Designing a minibinder for an intradiol dioxygenase domain

The target is an intradiol ring-cleavage dioxygenase domain-containing protein from the Bacteroidota/Chlorobiota group: MSITESQDLPPSGKPPAAISWMTKLVSDDEAGEPLIVTGTVYAPDGKKPLEGVVMYVYQTDASGVYNRTDRSWQRPRLRGWVKTDAGGRYEIHTIKPGSYPGSKNPAHIHATVTLPGGVERWIDEFLFDGDPFLSEMDRAQANEGDFSNVMRIHRGVDGILRCVRNIKLNAK

The starting design is an 83-residue minibinder: MKVTLIVTREGDELRVRALVGDQLRDIEPIDIFKRHGRLTLEISEAEFNRVVGVDVDDYEITVTSSRRDGDTLFIDLDLRRLN

Modelled complex:
Amino acid sequence: MSITESQDLPPSGKPPAAISWMTKLVSDDEAGEPLIVTGTVYAPDGKKPLEGVVMYVYQTDASGVYNRTDRSWQRPRLRGWVKTDAGGRYEIHTIKPGSYPGSKNPAHIHATVTLPGGVERWIDEFLFDGDPFLSEMDRAQANEGDFSNVMRIHRGVDGILRCVRNIKLNAK
Amino acid sequence: MKVTLIVTREGDELRVRALVGDQLRDIEPIDIFKRHGRLTLEISEAEFNRVVGVDVDDYEITVTSSRRDGDTLFIDLDLRRLN
């Protein structure tokens, strides 16, 4: 059952002191399909790239599990932080996450953003176009142009999956 | 019937409790995330039934209010019996 409301309280702890615009969530021998997620974070006008935005991301492994010890979503093994560069850019090296076992939930990456001097806030999860568990509302968001959270995936010539999500921050 | 969910950030984790009458009980969501612009707590029916002492199939459950006080979020639920 889902309980929804407009207030939030993000789960992220303190970010590391040094945060790059690029992070790698996995070792090279992590099971699953290698994936690179890229994009640019924009101000609410959808035009001005924002430098220094800290993004916390976390996901399941290829089997749809956050942590093999206690299975807790609060201690995800695959997690990291990025800080957008001067062009507002970020890059995440990972694997394509698995869906939760025995669930009809789409595969996803959870994220929060923190503006310089601001408070951490959730953003909509990263979703993957073509996932059989996408809702009609998720599919409608795939048609929202440049700022969709439903990402098209393509396999590069190097065999690595690539997708792009540009993020437009909400006005306060 | 009223139930308040209390979400507290404790370090880098969220602790979720349910205030049921005058009793405060731990409740474990499957997940907490943002979907379609709203914070969502995904809780199994079995866990909610166990902690709150109801059968969710007998109730309409609505969020009536919420407030944030620092690192704590209070979510008020109304459980209205369907018959």

Every structure and outcome here comes from computer prediction, and none from an experiment.

At the site, the binder's strand 5 (R38 to I43) pairs with the target's N-terminal strand (M1 to E5). The binder's strand 4 (I30 to R35) and the following loop face the target's aromatic Y100, H110 and W122 and acidic D124 and E125. Mutations always belong to the binder. Each variant is made from, and compared with, the template, meaning the best design so far.

1. Problem: Is the I43F variant worth pursuing for binding? Solution: Not on this evidence; predicted binding is about unchanged. On strand 5, both residues form a backbone hydrogen bond with the target's M1. The larger phenylalanine also reaches the target's I3, but the binder's E42 loses its hydrogen bond to the target's S2, so gains and losses may cancel. The template stays.

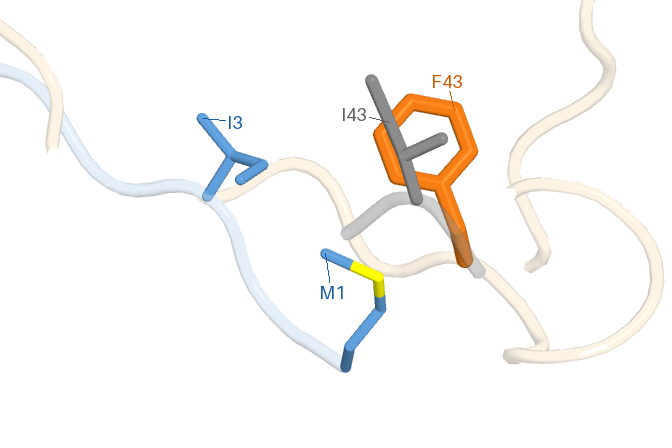
I43F beside the target's M1 and I3, with the old side chain gray, the new one orange and target residues blue. Each close-up shows one of several predicted models, with close polar atoms joined by dashes; the text counts only contacts that most of the models share.

2. Problem: Would you keep or drop the variant with F33W, R38L and T40L? Solution: Drop it; predicted binding suffers. In the template, F33 rests against the target's H110, while R38 and T40 cover the target's T4. The variant cannot be placed reliably on the target, so we have no new contacts to read and cannot single out a mutation.

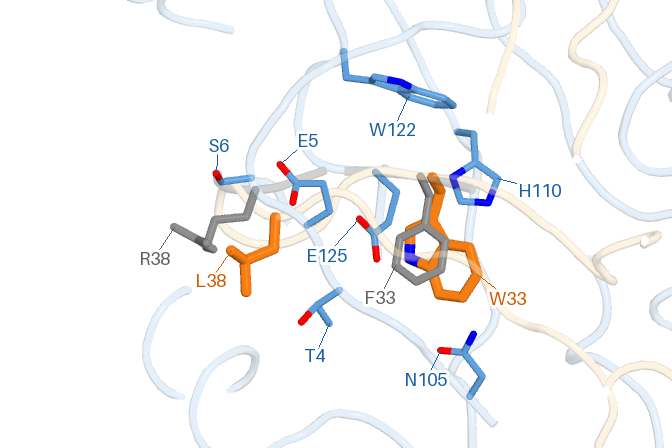
F33W and R38L near the target's T4, E5, H110 and W122.

3. Problem: Does F33Y sacrifice binding strength? Solution: No, predicted strength is preserved. Tyrosine meets the target's H110 as phenylalanine does, and its hydroxyl adds no hydrogen bond to the target. The neighbouring binder residue K34 loses touch with the target's I123, at little apparent cost. The template keeps F33.

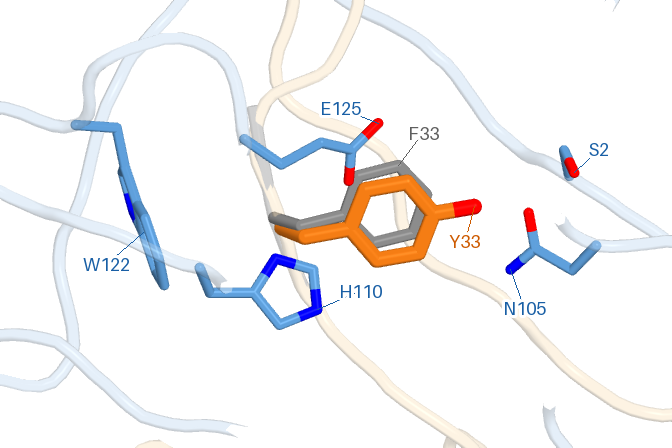
F33Y with the target's H110, W122 and E125.

4. Problem: What do I30L, D31I and L41S do to binding? Solution: They weaken it in the prediction, leaving no dependable bound structure. In the template, I30 grazes the target's W73, D31 hydrogen-bonds to its Y66, Y100 and H110, and L41 pairs with its I3 backbone. Losing a polar group at 31 or hydrophobic bulk at 41 could matter, but this variant cannot separate the effects. We discard it.

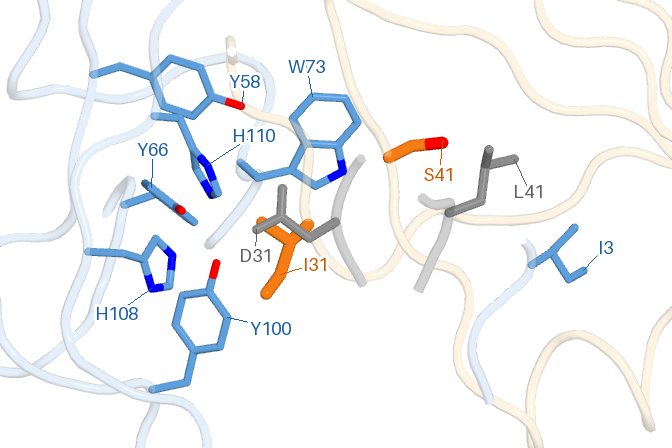
D31I and L41S, laid onto the template's pose, near the target's I3, Y66, Y100 and H110.

5. Problem: Do E28Y, I43V, L73R and L77K strengthen the binder's hold? Solution: No, modelled binding gets weaker, and the binder's position becomes uncertain. The template's E28 only skims the target, and I43 pairs with its M1. On strand 7, L73 lies against the target's Q7 and L9, and L77 against its I3. Putting charges beside those hydrophobic target residues is a plausible fault, though unproven. The template stands.

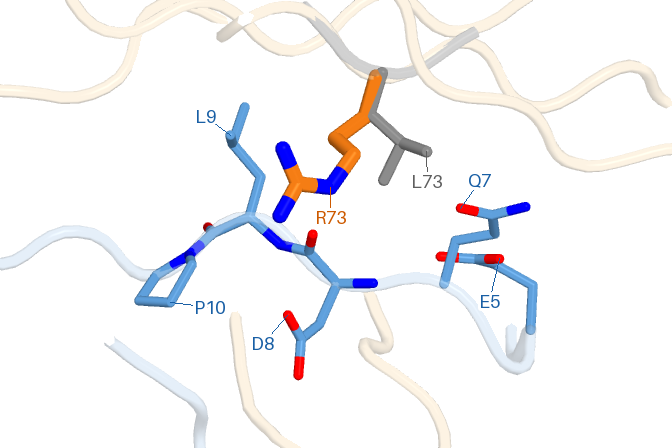
L73R, laid onto the template's pose, beside the target's Q7, D8 and L9.

6. Problem: Is R68M worth pursuing for binding? Solution: No, it is predicted to bind worse. On strand 6, R68 hydrogen-bonds to the backbone of the target's D8 and leans on its L9. Methionine is also long but lacks arginine's hydrogen-bond donors, and the variant finds no convincing fit. Since this mutation comes alone, we can infer that the arginine helps secure this target loop. R68 stays.

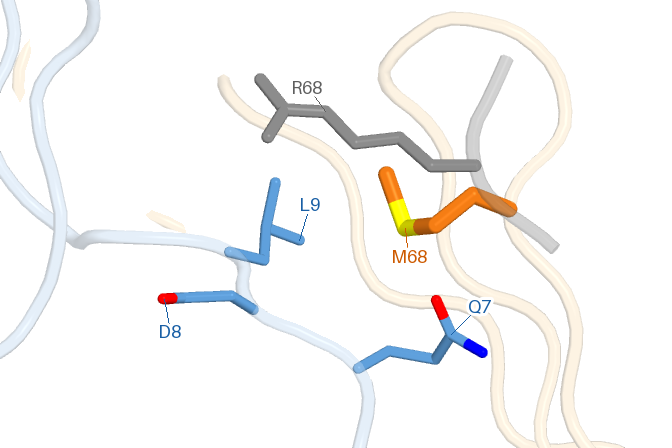
R68M next to the target's Q7, D8 and L9.

7. Problem: Would you keep L39N or drop it? Solution: Either way; computed binding hardly shifts. The backbone bond from strand 5 to the target's E5 survives. Asparagine gives up leucine's contact with the target's W122 and gains hydrogen bonds to its Q7 backbone and D8, while the binder's K34 loses its salt bridge to that D8. The exchange looks roughly even, and the template keeps L39.

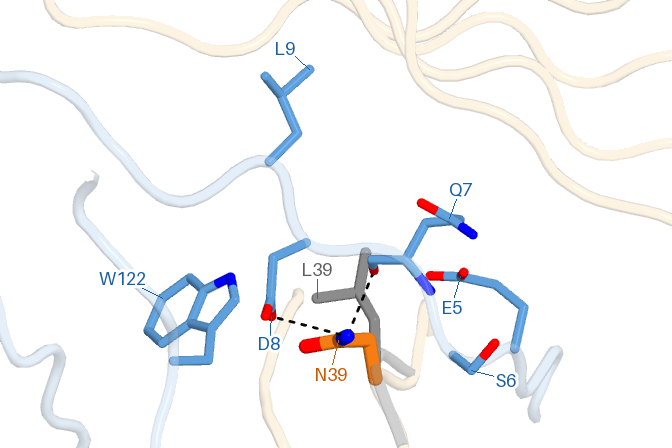
L39N among the target's E5, Q7, D8 and W122.

8. Problem: Do F33L, R35H, S66N and R68H sacrifice binding strength? Solution: Yes, predicted strength falls, and no trustworthy complex emerges. In the template, F33 touches the target's H110, R35 engages its N105 and E125, S66 bonds to its E5, and R68 to its D8 backbone. Histidine is shorter than arginine and mostly neutral. Given variant 6, replacing R68 might suffice, but the others may contribute. None is kept.

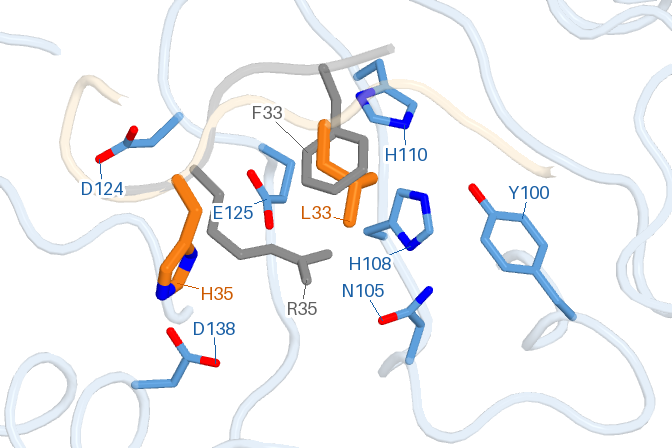
F33L and R35H near the target's N105, H110 and E125.

9. Problem: What do K34R, R35K, H36R and T72D do to binding? Solution: They are predicted to weaken it. The template's K34 and R35 form salt bridges with the target's D8 and E125, respectively; H36 contacts its D124, M137 and D138; and T72 brushes its L9. Positions 34 and 35 stay positive, so shape may matter alongside charge, but with the binding mode unresolved the cause remains open. The template is unchanged.

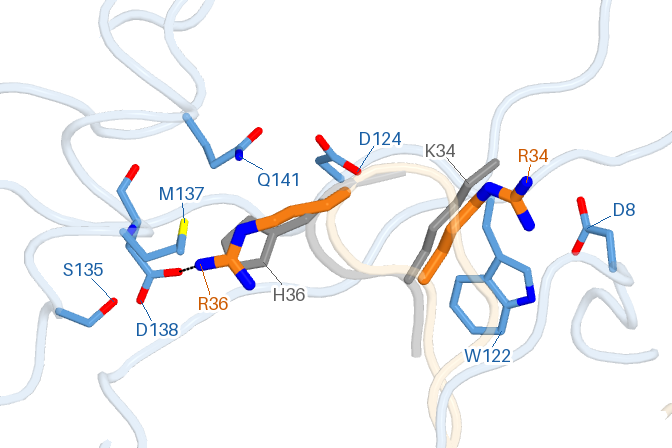
K34R and H36R with the target's D8, W122, D124, M137 and D138.

10. Problem: Does L41F strengthen the binder's hold? Solution: No, predicted binding stays roughly where it is. Either residue pairs with the target's I3 through the backbone, and the binder's I61 now touches the target's M1. Strand pairing apparently accommodates either large hydrophobic side chain. L41 remains.

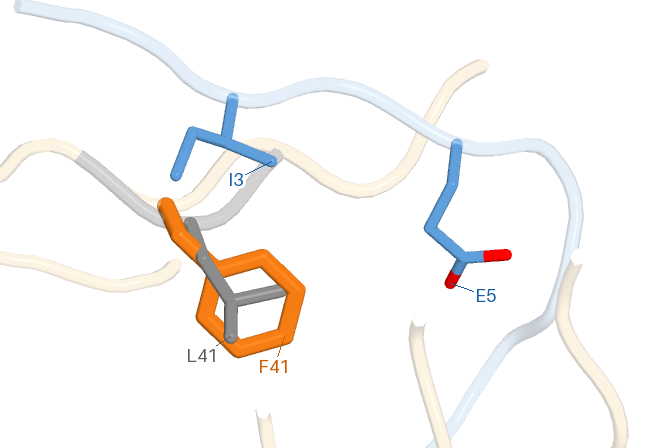
L41F beside the target's I3 and E5.

11. Problem: Is the variant with I30V, I32A and K34E worth pursuing? Solution: No, it is expected to bind worse, and its placement is unreliable. It trims the two strand 4 isoleucines near the target's W73 and reverses the charge of the lysine paired with the target's D8. Repulsion and lost packing are both reasonable suspects, neither isolated here. We set it aside.

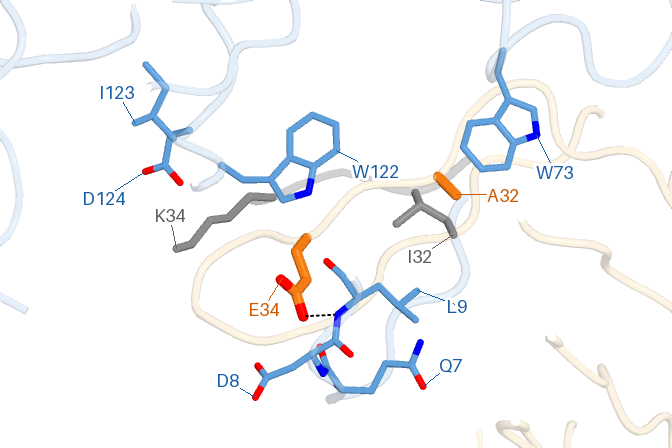
K34E and I32A near the target's D8, W73 and W122.

12. Problem: Would you keep D31I on its own, or drop it? Solution: Either way; predicted binding is about level. Aspartate's hydrogen bonds to the target's Y66, Y100 and H110 give way to isoleucine lying against its W73 and Y100. Hydrophobic contact may compensate among these rings. This suggests that variant 4 suffers from its other mutations or their combination. The template keeps D31.

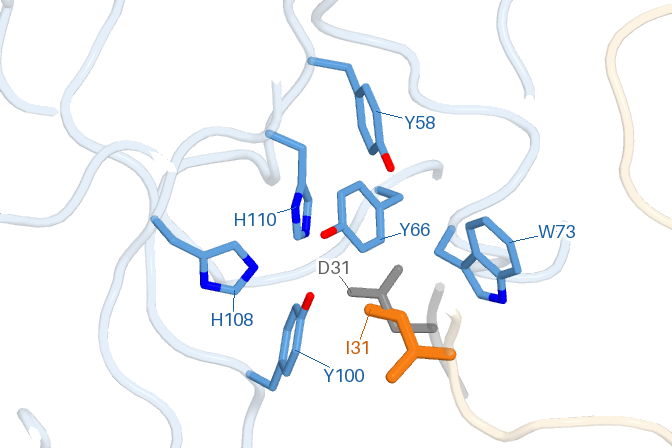
D31I among the target's Y66, W73, Y100 and H110.

13. Problem: Do R35K, V63A and R67I sacrifice binding strength? Solution: Yes, in the prediction they do, and no clear docking results. The template's V63 and R67, on strand 6, make only glancing contact, whereas R35 bonds to the target's N105 and E125. Lysine may not reproduce arginine's reach and bonding geometry, although effects on the binder's own sheet are possible too. We drop the variant.

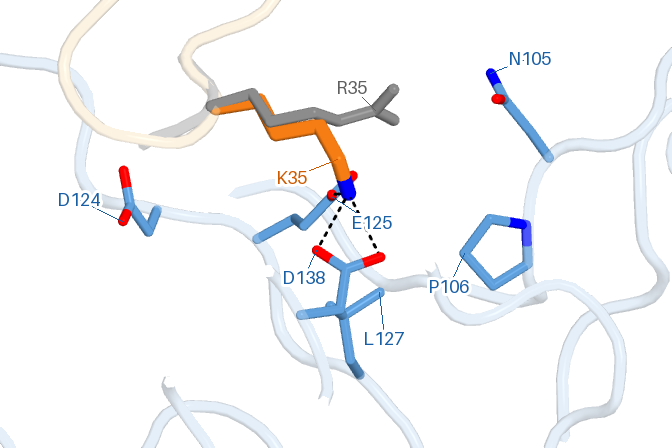
R35K near the target's N105, D124 and E125.

14. Problem: What do R38L, L39F and E42Q do to binding? Solution: They strengthen predicted binding, and this variant becomes the template. All lie on strand 5. L38 keeps arginine's contact with the target's T4 but not E5, and Q42 loses glutamate's hydrogen bond to the target's S2. F39 keeps the backbone bond to the target's E5 and sets a ring against its W122. The binder's R68 also gains a backbone bond to the target's Q7. Aromatic packing may help, but the credit is shared. R38L, also present in variant 2, is evidently tolerable in this company.

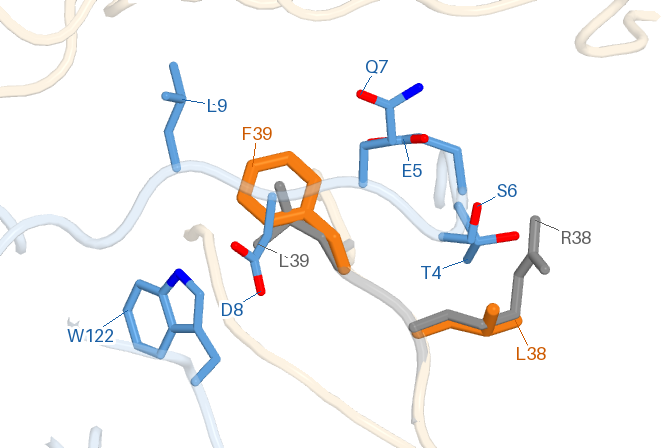
L39F and R38L with the target's T4, E5, D8 and W122.

15. Problem: Do R9N, E13M, F33A and I43F strengthen the binder's hold? Solution: Yes, predicted binding improves greatly, giving a new template. On strand 1, R9's links to the target's S12 and E120 give way to N9 touching its L9 and bonding to its P10 backbone. M13 surrenders glutamate's salt bridge with the target's R75, but the binder's adjacent D12 now pairs with the target's R75 and R79. A33 retains only slight contact with the target's H110, and F43 keeps the strand pairing. Smaller side chains at 9 and 33 may let the binder settle better, though the gain belongs to the set.

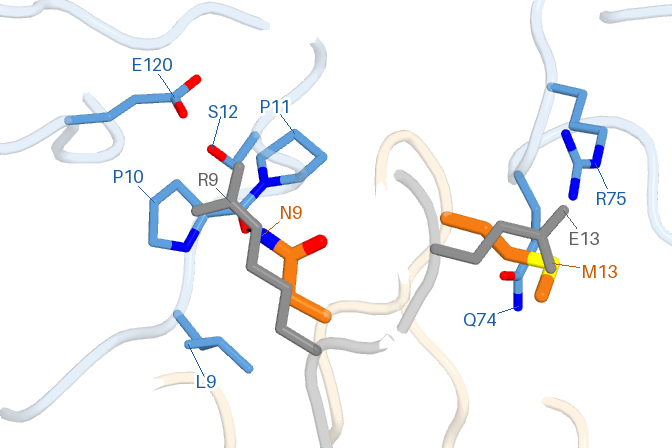
R9N and E13M near the target's L9, P10, S12, R75 and E120.

16. Problem: Is the variant with L14R, I30F, D31E and R68L worth pursuing? Solution: No, it is predicted to bind far worse, with no credible bound arrangement. The template's L14, on strand 2, nestles against the target's L9, P10 and P11, a nonpolar surface poorly suited to arginine. I30 and D31, both enlarged here, meet the target's Y100, and R68 is again replaced. Any of these could hurt. The template stays.

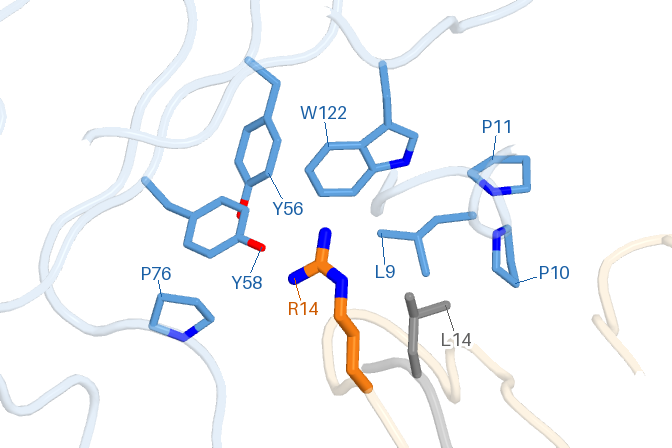
L14R beside the target's L9, P10 and P11.

17. Problem: Would you keep I32M or drop it? Solution: Drop it; predicted binding suffers badly. On strand 4, the template's I32 makes only light contact, whereas methionine presses against the target's W73 and W122. Elsewhere, however, the binder's N9 loses its bond to the target's P10, D12 its salt bridge to R79, and I30 its contact with Y100. The longer, unbranched side chain may shift the binder, though the contacts do not fully explain so large a drop.

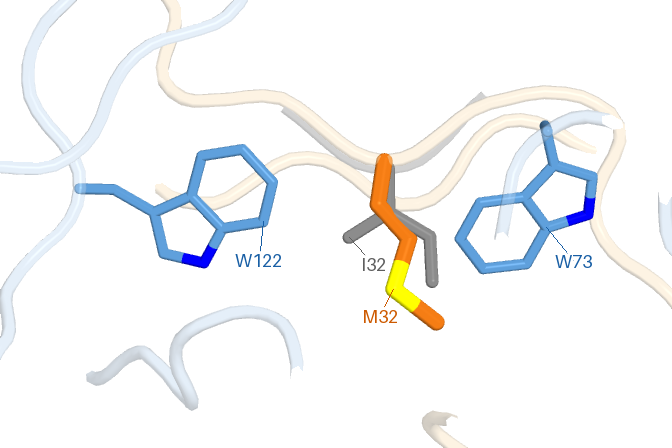
I32M with the target's W73 and W122.

18. Problem: Does T40V sacrifice binding strength? Solution: No, predicted strength improves, and we keep it. Valine replaces threonine's hydroxyl with a methyl on strand 5 and touches the target's T4 more lightly. The new contacts lie elsewhere, between the binder's I32 and the target's W122, and the binder's R35 and the target's E125. Valine suits strands and may steady this one, but its own contacts do not explain the gain.

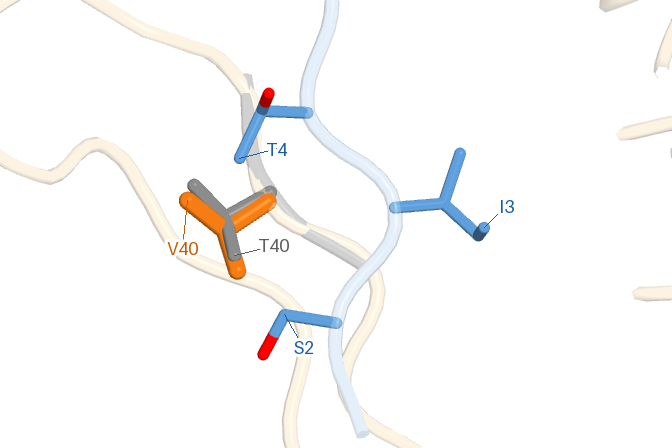
T40V beside the target's S2, I3 and T4.

The best design overall is variant 18, carrying R9N, E13M, F33A, R38L, L39F, T40V, E42Q and I43F. It has a confidently modelled interface and is predicted to bind far better than the start.

Its sequence is: MKVTLIVTNEGDMLRVRALVGDQLRDIEPIDIAKRHGLFVLQFSEAEFNRVVGVDVDDYEITVTSSRRDGDTLFIDLDLRRLN

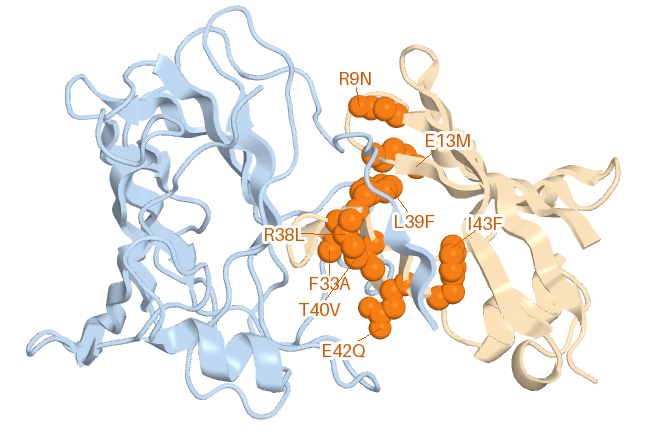
The final complex, with the target pale blue, the binder pale orange and side chains that differ from the start as orange spheres.

What does this target want? The predictions favor a binder whose positions 39, 41 and 43 pair by backbone with the target's E5, I3 and M1. A largely hydrophobic strand suits this role, with valine at 40 and, as part of a group, phenylalanine at 39. The favored design also covers the target's I3 and L9 with hydrophobic side chains, including leucines at 5, 14 and 77, and keeps arginine at 68 to hold the target's D8 backbone.

Along strand 4, the predictions favor isoleucine at 32 against the target's W73 and W122, while 31 accepts aspartate or isoleucine and 33 needs no ring. The binder's K34, R35 and H36 complement the target's acidic D8, E125 and D138, and its D12 pairs with the target's R75 and R79, although none of these binder residues is tested alone.

The clearest things to avoid are methionine at 32 or 68. On weaker evidence from grouped mutations, the predictions also discourage charges at 14, 73 and 77, an acid at 34, and replacing R35.